# Nanobody mutations at the interface with FliS

The target is the flagellar protein FliS from Lactobacillaceae: MGYQEVNNSYLKNQVMGASPIRLVIMLYEGAIRSMKIAKAAIEKQDVVQAHTQLVKAQKIIAELKNSVNPEVDVTISQNLVNLYDFCNEQLFQANLQKDSSLVDSAINTMTELLDSWKQLEQKKD

The starting nanobody, numbered sequentially along its chain, is: EVQLVESGGGVVQPGRSLRLSCAASGFTFSGYSMHWVRQAPGKGLEWIGNIFRDGDTNYNPSLKSLVTISRDDSTNTLYLQMNSLRAEDTAIYYCAYLRLMLDSSGDGLSSWGKGTLVTVSS

Predicted complex (target, then binder):
């Protein structure tokens, strides 16, 4: 079987099945990964790594916040925005205070939201 | 209408480098973080990395030393430089940005290009 035949079938079945929820899931996973690296860096007193990874997580969360469309459902949209703002405030304070428990707070919040997005992806598939 | 068009794919020998392009139109390119994602035959989607609006980058740790993402906001073009290509890098490569329309009659519209095929063949 040639790669062209596999890729043609793949493109038809896989790309057309991809959803915006999948990119959201990938962003959540990236933010959580950066936060976990930052937590470990705080605990090792690696200030440069902690700062770098916390800032990256905050930028990803800001991207997620900016992607929310408030015109669809004001209550749900505002709840998402509030949760993202909470996470970014926790990460800002974690970086300022070098406090890994504030990173945990954001990790836990984003992990719960991630689980909800994954359930939604499975339902729409 | 939003369009993302990847180009630069093709057949390359292992160990070589390849630069992919993504031409964007129909939205304010400079206002969004842009992503590269790939899918190898028979596998799930794998995130490669993104470039933020300010030019800072974030990469999949397993690919970090092999790829570089850049953007040119004056030409609305996103780039992926890949080095030291291996057979396992054979995949369809997509550019994307997050555009979430929680449904008021617009479905969650695709924020993905159509992809460009890279085949690394020994």

All structures and effects described here are computed predictions of the binding interface, not measurements.

## Round 1: F52S

Judged against the starting design, the F52S variant's predicted hold on FliS is looser. Phe52 in CDR2 lies against target Lys59 and Ile60, and serine probably cannot cover their aliphatic surfaces. The variant has no reliable pose, so the start remains our working design.

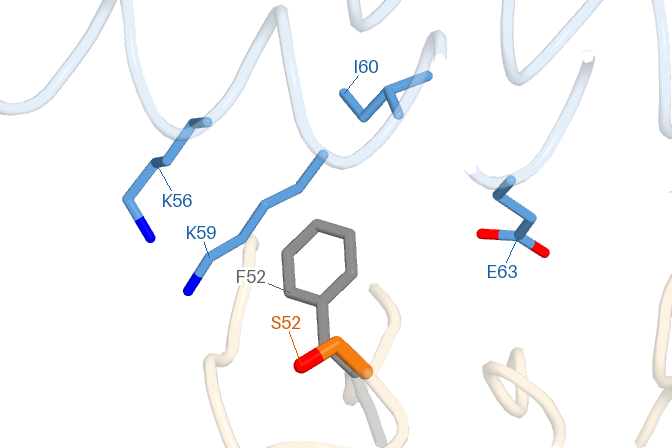
F52S laid onto the earlier pose, with the old side chain gray, the new one orange, and target Lys56, Lys59, Ile60 and Glu63 blue. These views use one predicted model apiece and draw its polar contacts as dashes; the description keeps to bonds found in a majority of the models.

## Round 2: H35L

H35L is predicted to reduce affinity and is discarded. His35 in CDR1 rests on target Leu23 and Leu27 while hydrogen-bonding to Glu63. Leucine cannot do the polar half of that job, a likely cause, although the variant cannot be placed with confidence.

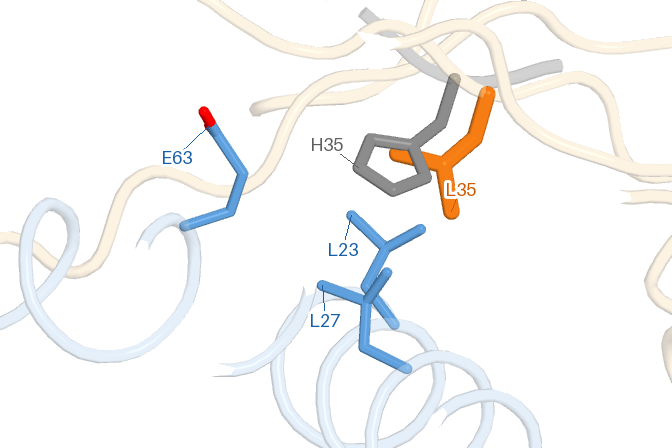
H35L beside target Leu23, Leu27 and Glu63.

## Round 3: M101T

M101T brings no real gain or loss in predicted binding. Met101 in CDR3 leans on target Asn69; threonine hydrogen-bonds to it and touches Val72 as the pose shifts. The trade appears even, and methionine stays.

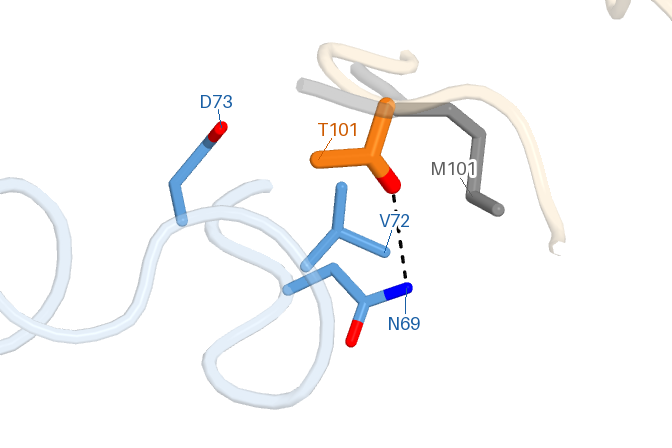
M101T near target Asn69, Val72 and Asp73.

## Round 4: F52Y and L102I

With F52Y and L102I, the modelled hold is looser than the working design's. Binder Phe52 covers target Lys59 and Ile60, while Leu102 in CDR3 meets target Val72. Without a trustworthy new pose, we cannot blame either the added hydroxyl or the altered branching, and neither is kept.

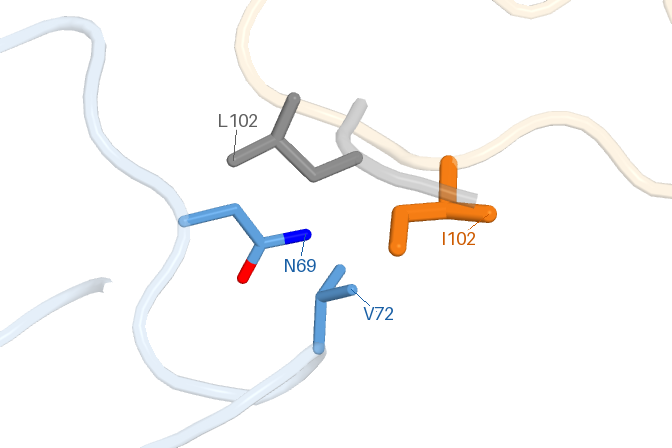
L102I laid onto the earlier pose, beside target Asn69 and Val72.

## Round 5: L100Y

L100Y is predicted to enhance affinity greatly and joins the working design. Leu100 in CDR3 only grazes the target, whereas tyrosine settles against target Asn69. The pose shifts: binder Arg53 forms a salt bridge with target Glu63, which loses its hydrogen bonds to binder Ser33 and His35. The benefit may therefore reflect reseating as well as the ring's own contact.

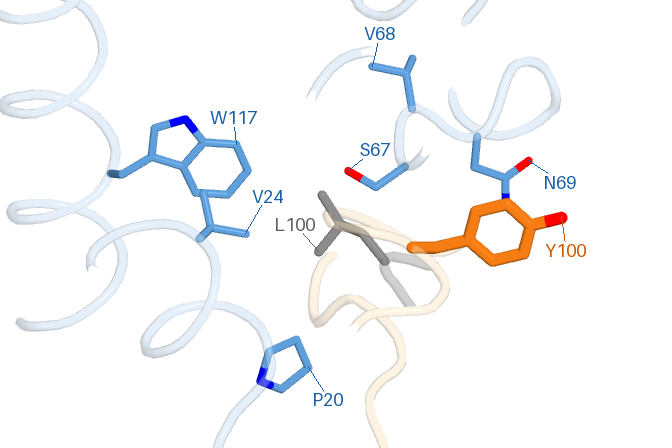
L100Y among target Val24, Ser67, Asn69 and Trp117.

## Round 6: N58S and L109K

N58S with L109K is a keeper, predicted to bind better. Position 58 in CDR2 only brushes FliS before and after, and position 109 in CDR3 loses a faint contact with target Pro20. Elsewhere, target Glu63 regains its hydrogen bonds to binder Ser33 and His35 and gives up binder Arg53. The effect looks indirect, and neither mutation can claim it alone.

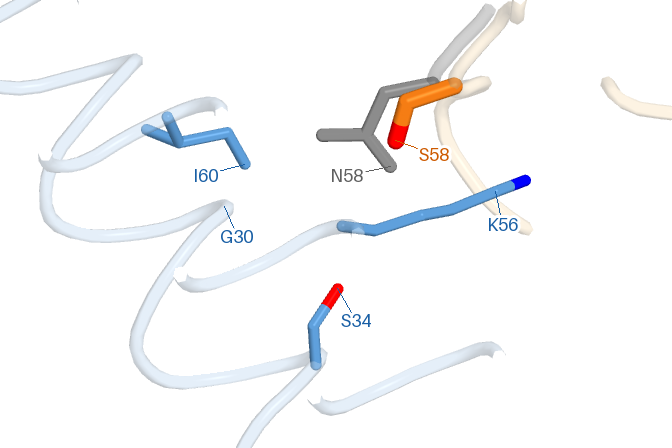
N58S near target Gly30, Ser34, Lys56 and Ile60.

## Round 7: L102R and S111G

L102R with S111G loosens the predicted hold, so both are set aside. Binder Leu102 now lies against target Val72 and Trp117, but arginine merely skims Val72. Binder position 111 makes no lasting contact either way. A charge probably suits this nonpolar patch poorly, though the glycine could also matter.

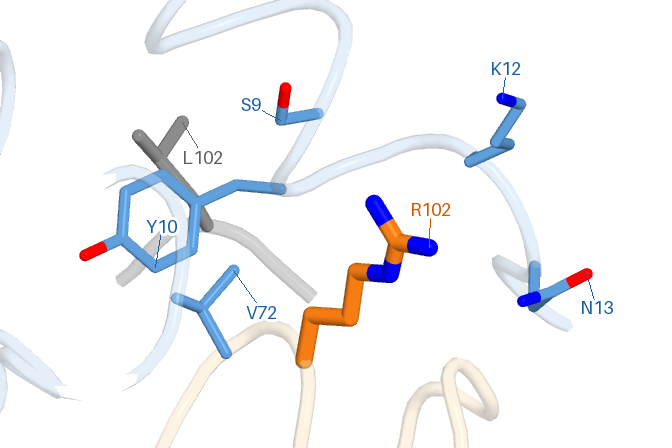
L102R with the old binder laid onto the new pose, near target Ser9, Tyr10, Lys12, Asn13 and Val72.

## Round 8: Y100L and M101I

Together, Y100L and M101I sharply reduce computed affinity and are rejected. By now, binder Met101 occupies a pocket formed by target Leu64, Val68, Tyr84 and Trp117. In a shifted pose, isoleucine instead meets target Val24, Ser67 and Trp117. Binder Leu100 still touches target Asn69, but undoing round 5 may account for much of the loss.

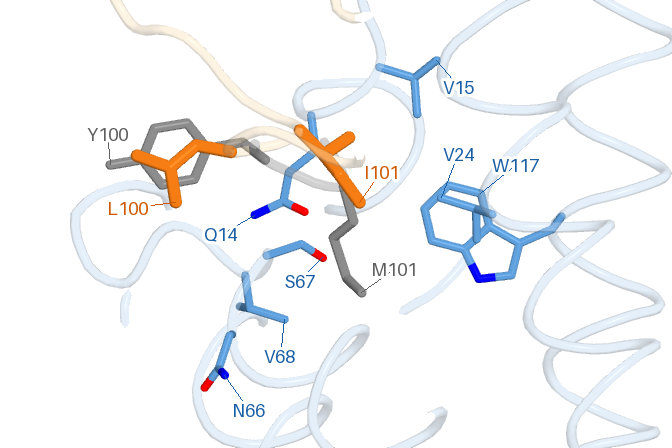
M101I and Y100L near target Val24, Ser67, Val68 and Trp117.

## Round 9: R99K

R99K comes out about even in predicted binding, and arginine stays. Either side chain at this CDR3 position just grazes target Ser67. Contacts rearrange elsewhere, but a peripheral swap that preserves charge seems to matter little.

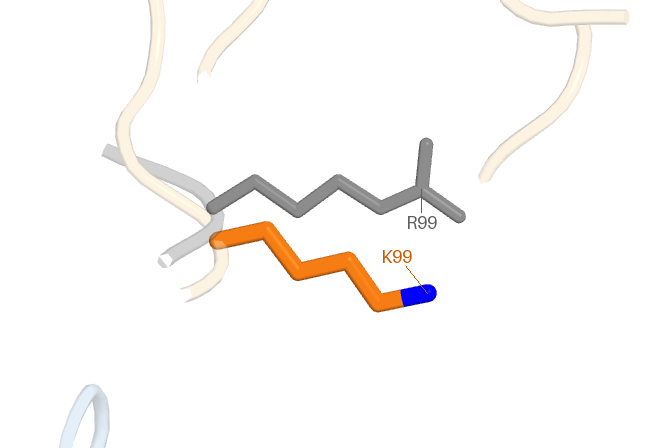
R99K, with no target residue close enough to draw.

## Round 10: Y100L and M101Y

Against the working design, Y100L with M101Y has a far looser predicted hold and is dropped. Binder Tyr101 occupies methionine's pocket, adding hydrogen bonds to target Tyr84 and the Leu64 backbone. These contacts do not explain the loss; the removal of binder Tyr100 may.

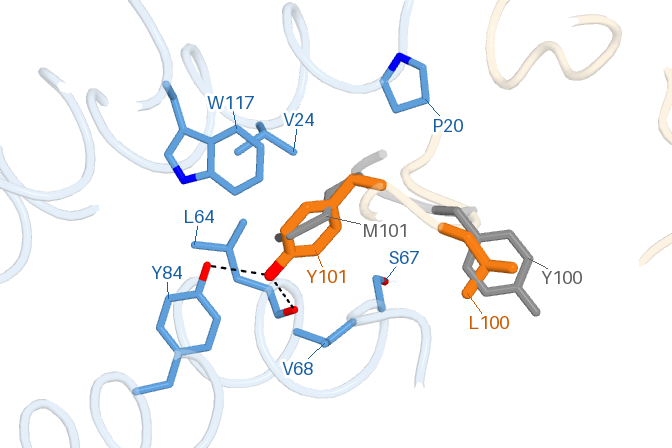
M101Y and Y100L with target Leu64, Ser67, Val68, Tyr84 and Trp117.

## Round 11: D54S

D54S is a strongly affinity-reducing mutation in the model, so aspartate stays. Asp54 in CDR2 forms a salt bridge with target Lys59, which serine hardly reaches. A neutral hydroxyl is apparently no substitute for the charge.

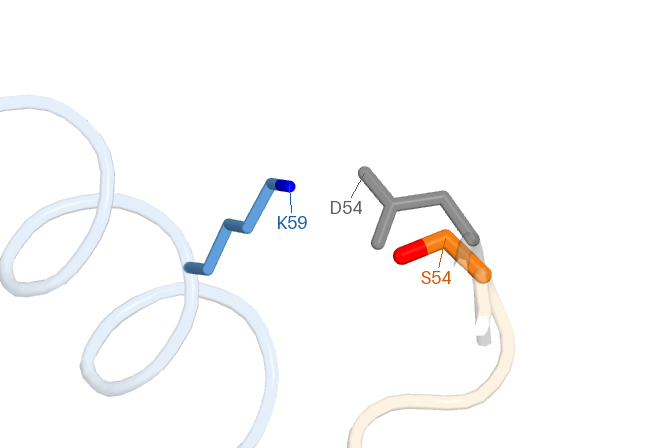
D54S beside target Lys59.

## Round 12: L98V and G106I

L98V with G106I is one to drop, predicted to bind far worse. Leu98 in CDR3 contacts target Pro20, Val24 and Ser67; the shorter valine exchanges the first two for Leu23 and Leu27. Binder position 106 stays off the target, but replacing glycine could restrict the loop's shape. Either mutation might be responsible.

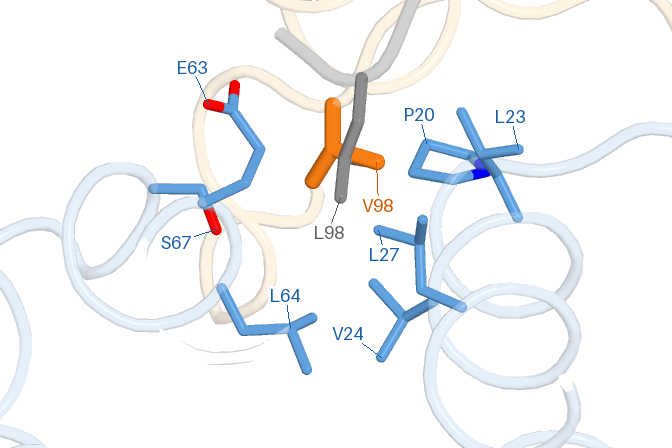
L98V among target Pro20, Leu23, Val24, Leu27 and Ser67.

## Round 13: D56G

The D56G variant's computed hold is much looser than the working design's, and it is discarded. Asp56 in CDR2 also pairs with target Lys59, while glycine makes no stable contact. That lysine seems to need both aspartates, though added backbone flexibility could contribute.

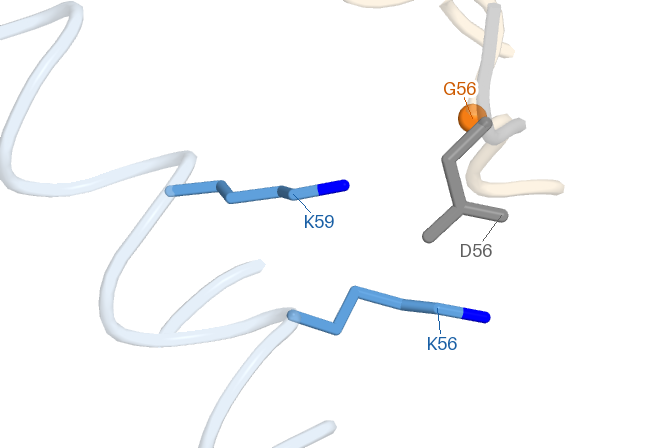
D56G beside target Lys56 and Lys59.

## Round 14: R99G and Y100L

R99G with Y100L lowers expected affinity severely and is not kept. The mutated positions retain their contacts, faintly with target Ser67 and more closely with Asn69, but binder Met101 loses target Leu64, Val68 and Tyr84. One or both of the replaced residues may help aim methionine into its pocket.

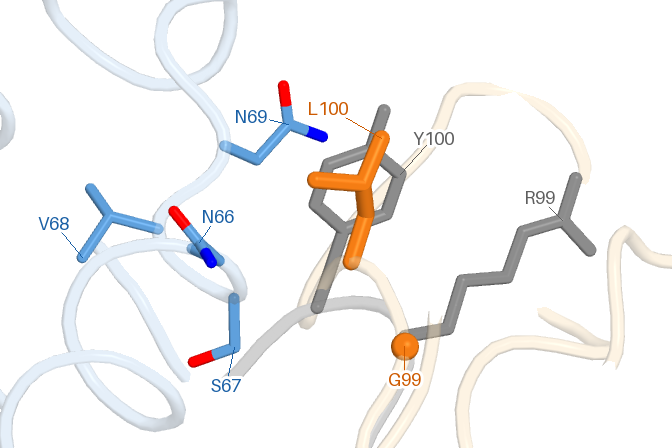
Y100L and R99G near target Asn66, Ser67, Val68 and Asn69.

## Round 15: D56W and M101Q

D56W with M101Q is another to drop, with weaker predicted binding. Binder Trp56 lies across target Val55, Lys56 and Lys59 but sacrifices the salt bridge. Binder Gln101 trades some nonpolar packing for hydrogen bonds to target Ser67, Tyr84 and the Leu64 backbone. The new contacts apparently fall short, though the two effects cannot be separated.

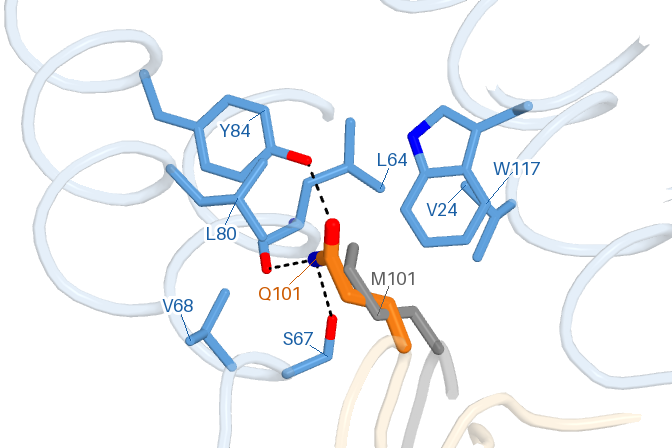
M101Q among target Leu64, Ser67, Val68, Tyr84 and Trp117.

## Round 16: M101N

M101N leaves the predicted hold far looser, so methionine remains. Asparagine keeps the backbone hydrogen bond to target Ser67 and the contact with Trp117, but loses Leu64, Val68 and Tyr84. It is probably too short and polar for the pocket. Threonine's neutral result in round 3 comes from a pose in which methionine does not yet fill this site.

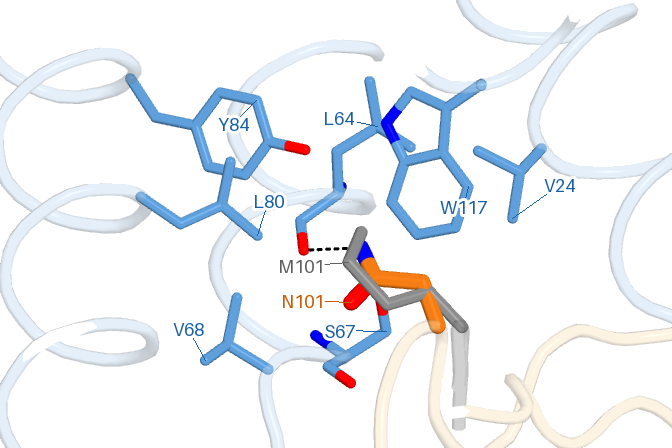
M101N among target Leu64, Ser67, Val68, Tyr84 and Trp117.

## Round 17: S33N and L102F

S33N with L102F enhances predicted affinity, and both are kept. Asn33 in CDR1 preserves serine's hydrogen bond to target Glu63. Binder Phe102 retains target Val72 and Trp117, reaches Leu80, and adds a backbone hydrogen bond to Asn69. Fuller coverage of the nonpolar patch is a plausible reason, but neither mutation is tested alone.

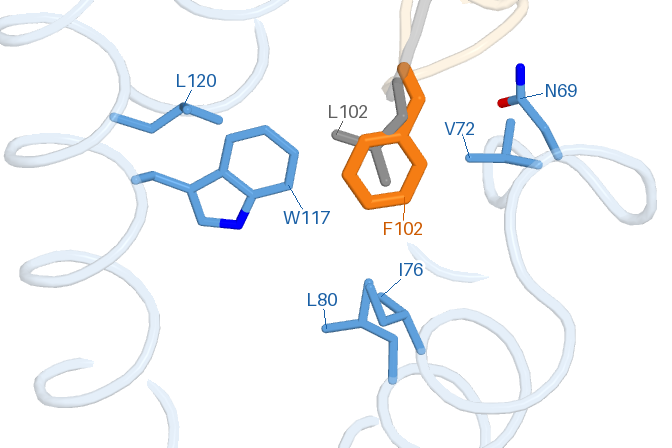
L102F among target Asn69, Val72, Leu80 and Trp117.

## The final design and what FliS favors

The best design carries S33N, N58S, L100Y, L102F and L109K. Its interface is modelled with confidence, and it is predicted to bind far better than the start.

Its sequence is: EVQLVESGGGVVQPGRSLRLSCAASGFTFSGYNMHWVRQAPGKGLEWIGNIFRDGDTSYNPSLKSLVTISRDDSTNTLYLQMNSLRAEDTAIYYCAYLRYMFDSSGDGKSSWGKGTLVTVSS

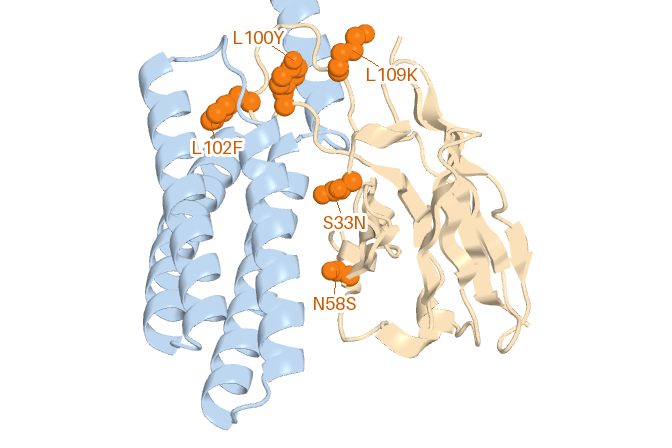
The final complex, with FliS pale blue, the binder pale orange, and side chains that differ from the start as orange spheres.

The predictions favor a CDR3 with substantial hydrophobic and aromatic side chains. Binder Tyr100 lies against target Asn69, the long, flexible Met101 of the binder enters the target pocket of Leu64, Val68, Tyr84 and Trp117, and binder Phe102 covers target Val72 and Leu80. Binder Leu98 adds packing around target Val24, although the evidence for positions 98 and 102 comes only from paired mutations.

In CDR2, the models favor acidic side chains at both 54 and 56 to pair with target Lys59, with phenylalanine at 52 alongside. In CDR1, they favor histidine at 35 and accept serine or asparagine at 33, all hydrogen-bonding to target Glu63.

They argue against removing those charges, shrinking binder Phe52, returning position 100 to leucine, putting a short polar residue in the methionine pocket and, less certainly, placing a charge at 102. Extra contacts alone do not guarantee better predicted binding.